The surface covered by the nanobody lay on the preprotein translocase subunit SecB from Planococcaceae, and took in the edge of a strand near the start of the chain and the loop at its C-terminal end. The structures were model-generated, and every effect on binding was predicted from them rather than measured.

Target sequence: MKDPVIKFKGYSIQQMIYQKVDSKEGSPSSKLNLSCGISEDMKFGKIIITVEFINSEVQILLTVEGLFDVKGVESKESIEEFLTVNGTAIVYPYVRSIMSMVSSLDSNNAIILPTINTTNFID

Starting nanobody: QVQLVESGGGLVQPGGSLRLSCVASGFTLSDYSMNWFRQAPGKEREFVAGVYRSGWLSYYADSVKGRFTVSRDDAKNTVYLQMNSLKPEDTGVYYCKRVDKDKELNLWGQGTQVTVSS

Modelled complex:
Amino acid sequence: MKDPVIKFKGYSIQQMIYQKVDSKEGSPSSKLNLSCGISEDMKFGKIIITVEFINSEVQILLTVEGLFDVKGVESKESIEEFLTVNGTAIVYPYVRSIMSMVSSLDSNNAIILPTINTTNFID
Amino acid sequence: QVQLVESGGGLVQPGGSLRLSCVASGFTLSDYSMNWFRQAPGKEREFVAGVYRSGWLSYYADSVKGRFTVSRDDAKNTVYLQMNSLKPEDTGVYYCKRVDKDKELNLWGQGTQVTVSS
Repeated sequence: MKDPVIKFKGYSIQQMIYQKVDSKEGSPSSKLNLSCGISEDMKFGKIIITVEFINSEVQILLTVEGLFDVKGVESKESIEEFLTVNGTAIVYPYVRSIMSMVSSLDSNNAIILPTINTTNFID
Repeated sequence: QVQLVESGGGLVQPGGSLRLSCVASGFTLSDYSMNWFRQAPGKEREFVAGVYRSGWLSYYADSVKGRFTVSRDDAKNTVYLQMNSLKPEDTGVYYCKRVDKDKELNLWGQGTQVTVSS
């Protein structure tokens, strides 16, 4: 039985900006950016998820950081792949939840980010 | 026939910028997520960046975050890699790769050379 390469330690909100806009732009849009970080001793990793969402009424910027212990001896490239694939799968549901909760405080129509499948991010 | 063709590589000074293109033919790009990889001489290919099939989600290796931006224009069947603040360590052949759920499918481009040298 194989132990996981990364062990989730928790997440934190690094930035949350919610502001009203008066936009005449068309459909709502969102951008999501993922990046990772690995400590120099390769014992710790993080995944950073940034969401930029805008519609006719609101602009939301949200940055969430997930922290991980790295287990075993792995290459930097392998750790990056585990963080990008498995780390995102762990942290993104919290990002979805935060977006839904924050947006629903201001209206009846919560903003729900789509689901994603991380297994094929890197091929 | 299905293929990917990269272009836009070249010689650039450290701190400079390049924009790579990857043109798909023989299939509809909008159905697929796309990756960029690079390979330096004597090293294995390494992941650089990826973009989800809708374009709303992009993801990056630690070594390029904040400097590189991946994007797509599905109307032109093309994926781009904007590379800013280039370093000598970015030197290598850059490949685009179609992301396939079936691991037996394996579509790579032929690559474009990027050289960062003073």

Numbering ran sequentially along each chain, without an antibody scheme. The starting design was the first baseline, and each round's replacements were made on the best design so far.

Under N35S+Y52S+S58N, predicted binding was impaired, and the baseline stood. Binder Asn35 in CDR1 had hydrogen-bonded to the backbone of target Phe121 and Asp123. In CDR2, Tyr52 had rested on target Phe121, while Ser58 paired backbone to backbone with target Leu32 and Leu34. The variant had no reliable placement. The shorter serines may have fallen short of the target's loop, but the three effects could not be separated.

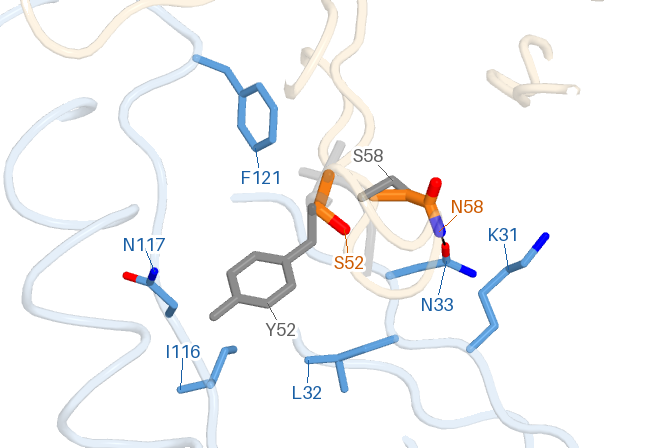
S58N and Y52S near target Leu32, Asn33 and Phe121, with old side chains gray, new ones orange and target residues blue. These views use one predicted model apiece and draw its polar contacts as dashes; a bond that most other predictions lack is treated as absent in the text.

Per the model, S33T+S58T probably boosted affinity, and this variant became the baseline. Binder Thr58 kept the backbone pairing and added a hydrogen bond to target Asn33. Threonine retains serine's hydroxyl, and its branched side chain suits an extended strand. In CDR1, Thr33 grazed target Asn120 and Phe121, where serine had made no lasting contact. Either replacement could have contributed.

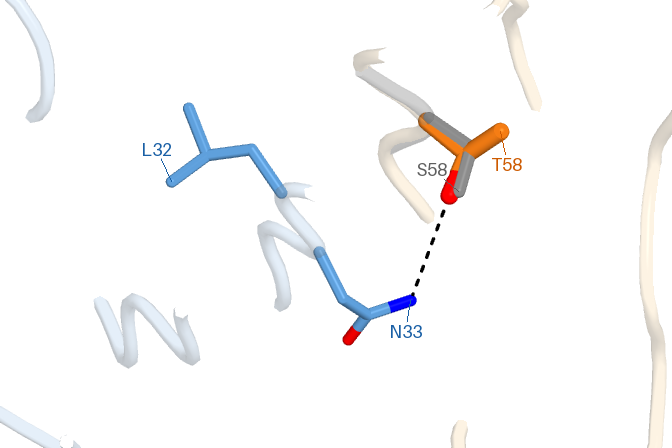
S58T beside target Leu32 and Asn33.

The binder bearing T33S+T58S+N106D underperformed the baseline in the prediction and was dropped. It undid both threonines, giving up the source of the hydrogen bond to target Asn33, and added a negative charge at a CDR3 position with no regular target contact. Its position on the target was uncertain. Since the starting design had docked with both serines, Asp106 may have shared the blame.

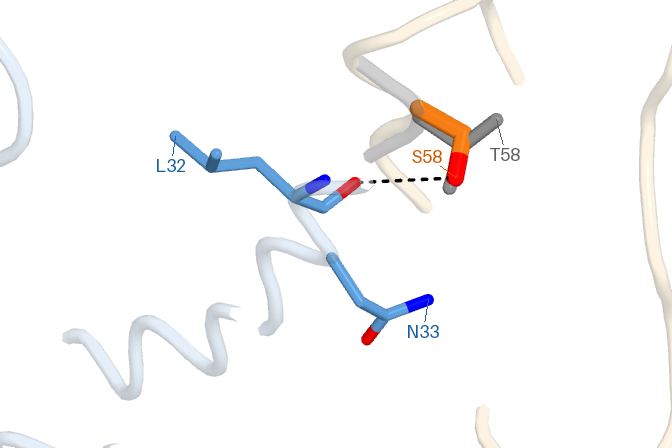
T58S beside target Leu32 and Asn33.

The computed consequence of K97N was a large loss, and the baseline was kept. Binder Lys97 in CDR3 had lain against Asp123, the last residue of the target sequence, and formed a salt bridge with it. Asparagine is shorter and neutral, and no dependable complex emerged. This single replacement suggested that lysine's reach and charge helped hold the target's tail.

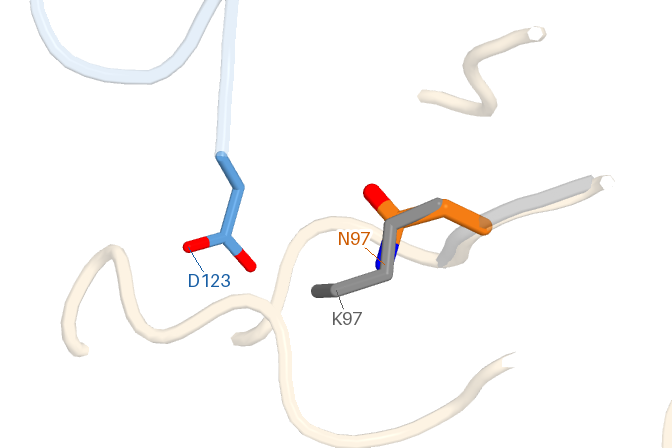
K97N near target Asp123, with the variant laid onto the earlier design's pose.

Upon G55F, the complex was predicted to form far less readily, so glycine stayed. Binder Gly55 in CDR2 had made no persistent target contact, and the variant could not be placed with confidence, so contacts offered no explanation. Glycine permits backbone turns that other residues resist, and a phenyl ring may have distorted or crowded the loop.

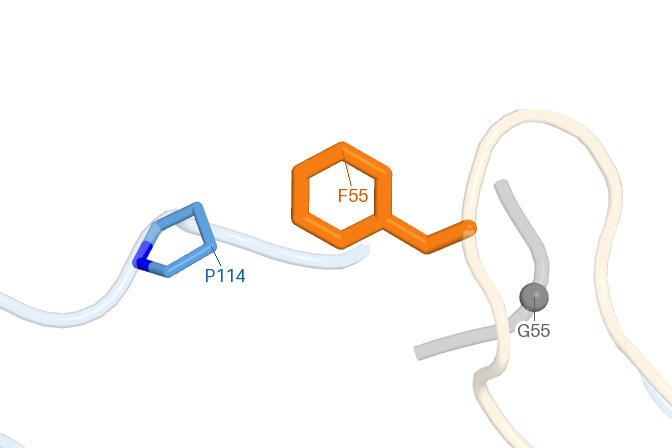
G55F near target Pro114, with the variant laid onto the earlier design's pose.

With Y52S+V99K in place, the binder was expected to bind much more loosely, and the pair was discarded. Binder Tyr52 lost the ring that had covered target Phe121. In CDR3, the compact Val99, which had nestled against target Asn120 and Asp123, became a long, charged lysine. No clear binding mode remained, so a positive charge near the acidic tail was apparently not enough to offset the altered packing.

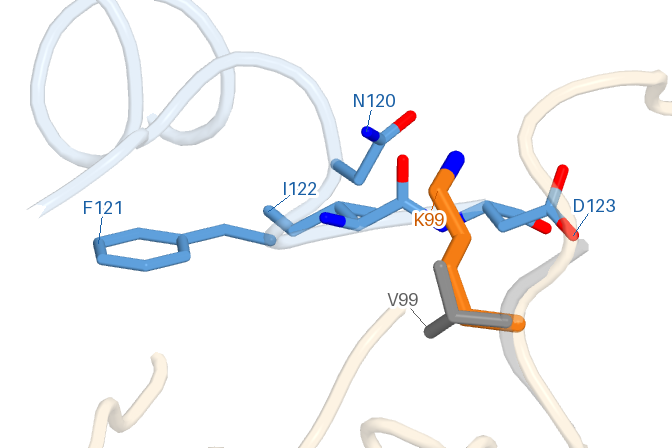
V99K near target Asn120, Phe121, Ile122 and Asp123, with the variant laid onto the earlier design's pose.

Modelled binding under Y52K+K97E was severely impaired, leaving the baseline unchanged. A charged chain replaced the binder ring on target Phe121, and an acid replaced the salt-bridge partner of target Asp123. The model found no convincing arrangement. Lost aromatic packing and repulsion between the acids were both plausible causes.

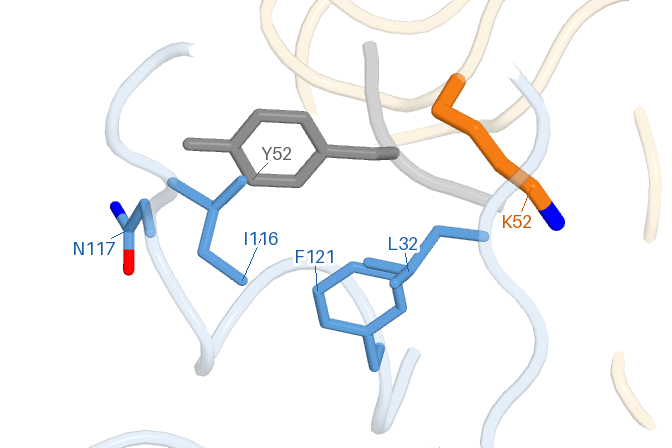
Y52K among target Leu32, Ile116, Asn117 and Phe121.

According to the model, R53K+D100A probably raised affinity, and it was carried forward. Binder Asp100 in CDR3 had made a backbone hydrogen bond to target Asp123, but had also put a negative charge beside it. Ala100 only brushed target Asn120 and Asp123, and binder Lys97 gained a hydrogen bond to the Asp123 backbone. Relief of repulsion seemed the likeliest reason, as CDR2 position 53 had no consistent contact with either side chain, though the replacements were not tested apart.

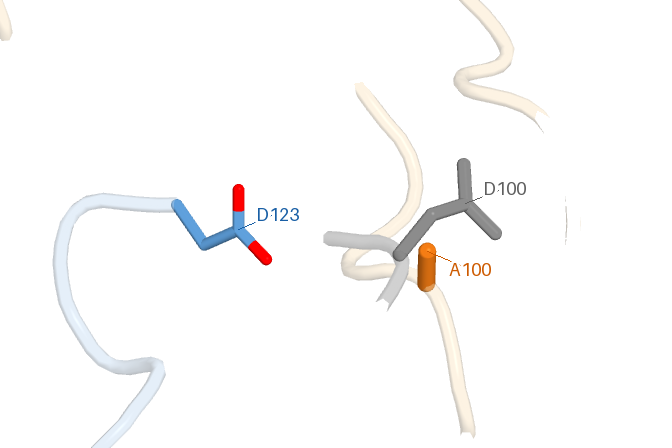
D100A beside target Asp123.

The binder carrying W56T+K97R fell far below the baseline in the prediction and was set aside. Binder Trp56 in CDR2 had spread over target Leu32, Tyr92, Pro114 and Ile116, while bonding backbone to backbone with Leu32. Threonine could cover little of that hydrophobic patch. Arginine preserved the charge facing target Asp123 but changed its shape. With no trustworthy complex and both changes made together, arginine's own effect remained unknown.

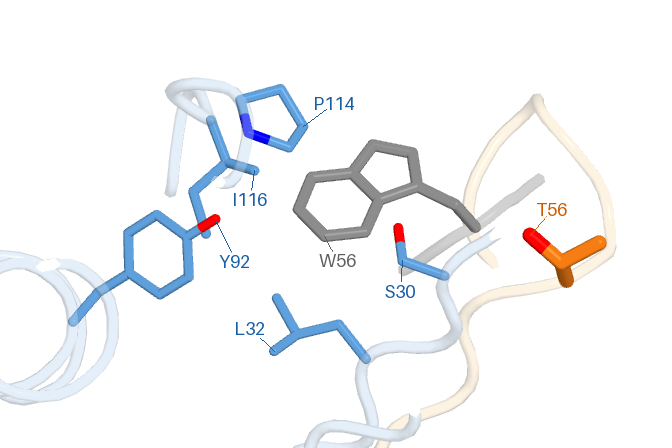
W56T facing target Leu32, Tyr92, Pro114 and Ile116.

For L57R+T58L+Y59F, the predicted result was a large loss, and none of the three was kept. These CDR2 replacements put a charge where binder Leu57 had met target Leu32, Leu34, Ile116 and Phe121, and removed the Thr58 hydroxyl beside target Asn33. They also stripped the hydroxyl from binder Tyr59, which had touched target Leu34, Thr84 and Phe121 and hydrogen-bonded to the Phe121 backbone. The docking was unresolved, and both a buried charge and missing hydrogen bonds could have been responsible.

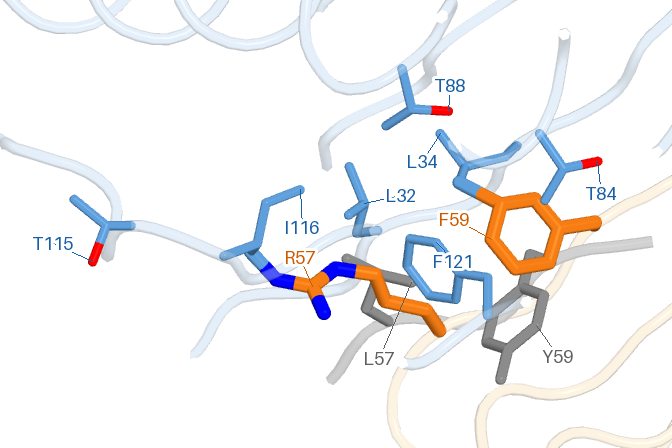
Y59F and L57R near target Leu32, Leu34, Thr84, Ile116 and Phe121.

Upon S54G, the modelled complex formed more readily, and this variant became the baseline. Neither serine nor glycine at this binder position held a contact with the target, so the contacts did not account for the gain. A second glycine next to Gly55 may have eased the CDR2 turn leading into Trp56.

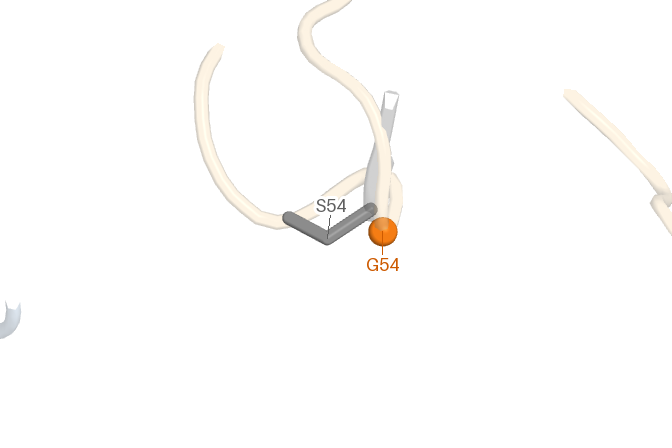
S54G, with no target residue close enough to be drawn.

Once T33S+K53R+L57V was introduced, the binder was predicted to bind more tightly, and it took over as the baseline. Two replacements restored starting residues: Ser33 just touched target Asn120, and Arg53 still had no settled contact. Binder Leu57 had by then packed against target Leu32, Ile116 and Phe121, whereas Val57 met Leu32, Leu34 and Phe121. Binder Tyr59 picked up target Thr84 and Ile122, while framework Phe37 lost contact with target Asp123. The smaller, strand-favoring valine may have seated CDR2 better, although its effect was not isolated.

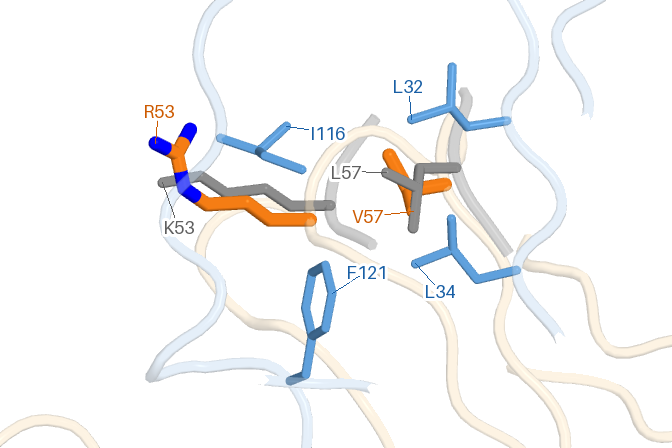
L57V and K53R, with target Leu32, Leu34, Ile116 and Phe121 drawn.

Under Y52E+T58I+Y59T, computed binding was heavily impaired, and the baseline held. Binder Tyr52 had packed against target Ile116 and Phe121 and hydrogen-bonded to the Asn117 backbone. Binder Thr58 now had an extra hydrogen bond to the target Leu32 backbone, and Tyr59 spanned target Leu34, Thr84, Phe121 and Ile122. The variant had no well-defined site, plausibly because it gave up both rings around Phe121 along with the hydroxyl at position 58.

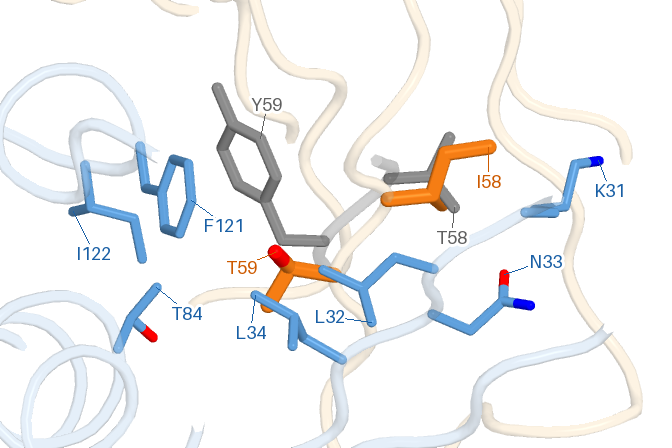
Y59T and T58I near target Leu32, Asn33, Leu34, Phe121 and Ile122.

Per the model, W56E probably lowered affinity sharply, and it was not retained. The binder's indole ring had covered target Leu32, Pro114 and Ile116. Glutamate offered a charge and little nonpolar surface, and the model could not settle on a complex. The backbone could in principle still have paired with Leu32, which pointed to the side chain as the important loss.

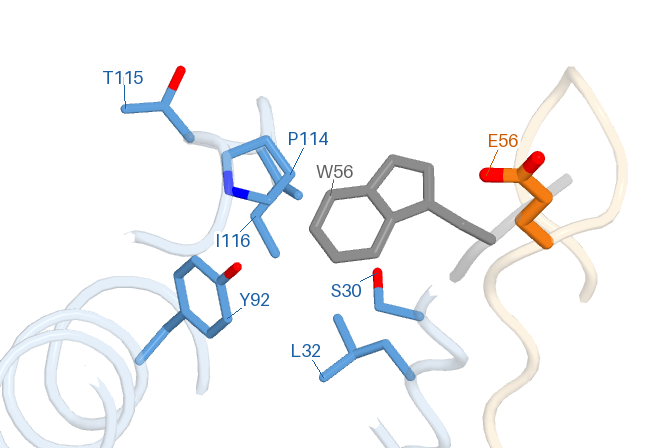
W56E facing target Leu32, Tyr92, Pro114 and Ile116.

The binder bearing W56H+K97L+V99Q was predicted to fare far worse than the baseline and was rejected. Histidine offered a smaller, more polar ring to the patch under binder Trp56. Leucine could not form the salt bridge to target Asp123, and glutamine replaced the compact valine against target Asn120 and Asp123. No credible placement was found. The result agreed with the single replacements at positions 56 and 97, without showing the share of each change.

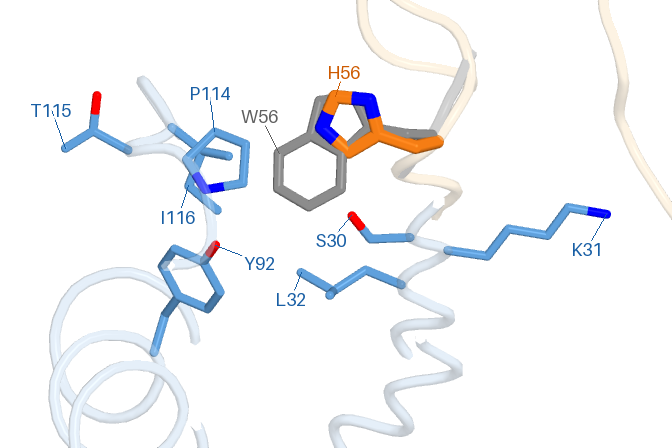
W56H near target Leu32, Pro114 and Ile116, with the variant laid onto the earlier design's pose.

The best design overall came from round 12 and differed from the start by S54G+L57V+S58T+D100A. It had a confidently modelled interface and was predicted to bind far better than the starting nanobody.

Final nanobody: QVQLVESGGGLVQPGGSLRLSCVASGFTLSDYSMNWFRQAPGKEREFVAGVYRGGWVTYYADSVKGRFTVSRDDAKNTVYLQMNSLKPEDTGVYYCKRVAKDKELNLWGQGTQVTVSS

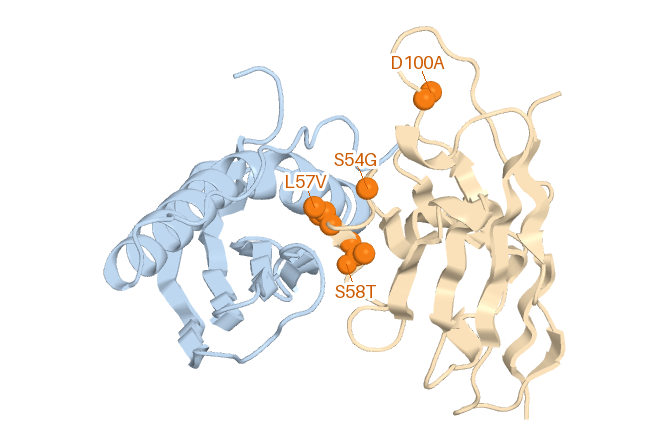
The whole final complex, with the target pale blue, the binder pale orange and side chains that differ from the start as orange spheres.

The predictions favored a binder that paired its backbone with target Leu32 and Leu34 and covered the hydrophobic surface alongside. That meant a large aromatic residue, Trp56, over target Leu32, Pro114 and Ile116, and tyrosines at 52 and 59 combining packing on target Phe121 with backbone hydrogen bonds. A compact hydrophobic residue suited binder position 57, a small hydroxyl-bearing threonine suited 58, and glycines suited the turn at 54 and 55. At the target's tail, the favored set was Lys97 for the salt bridge to Asp123, small neutral Val99 and Ala100 beside it, and Asn35 bonding to the backbone. Only positions 54, 55, 56 and 97 were changed alone, so the other preferences were less certain.

The predictions argued against charged or small polar residues on the hydrophobic patch, bulk at binder position 55, loss of Lys97, and acids facing target Asp123. Framework Glu46 and Asp62 still lay near the like charges of target Glu77 and Glu80, and replacing them remained untested.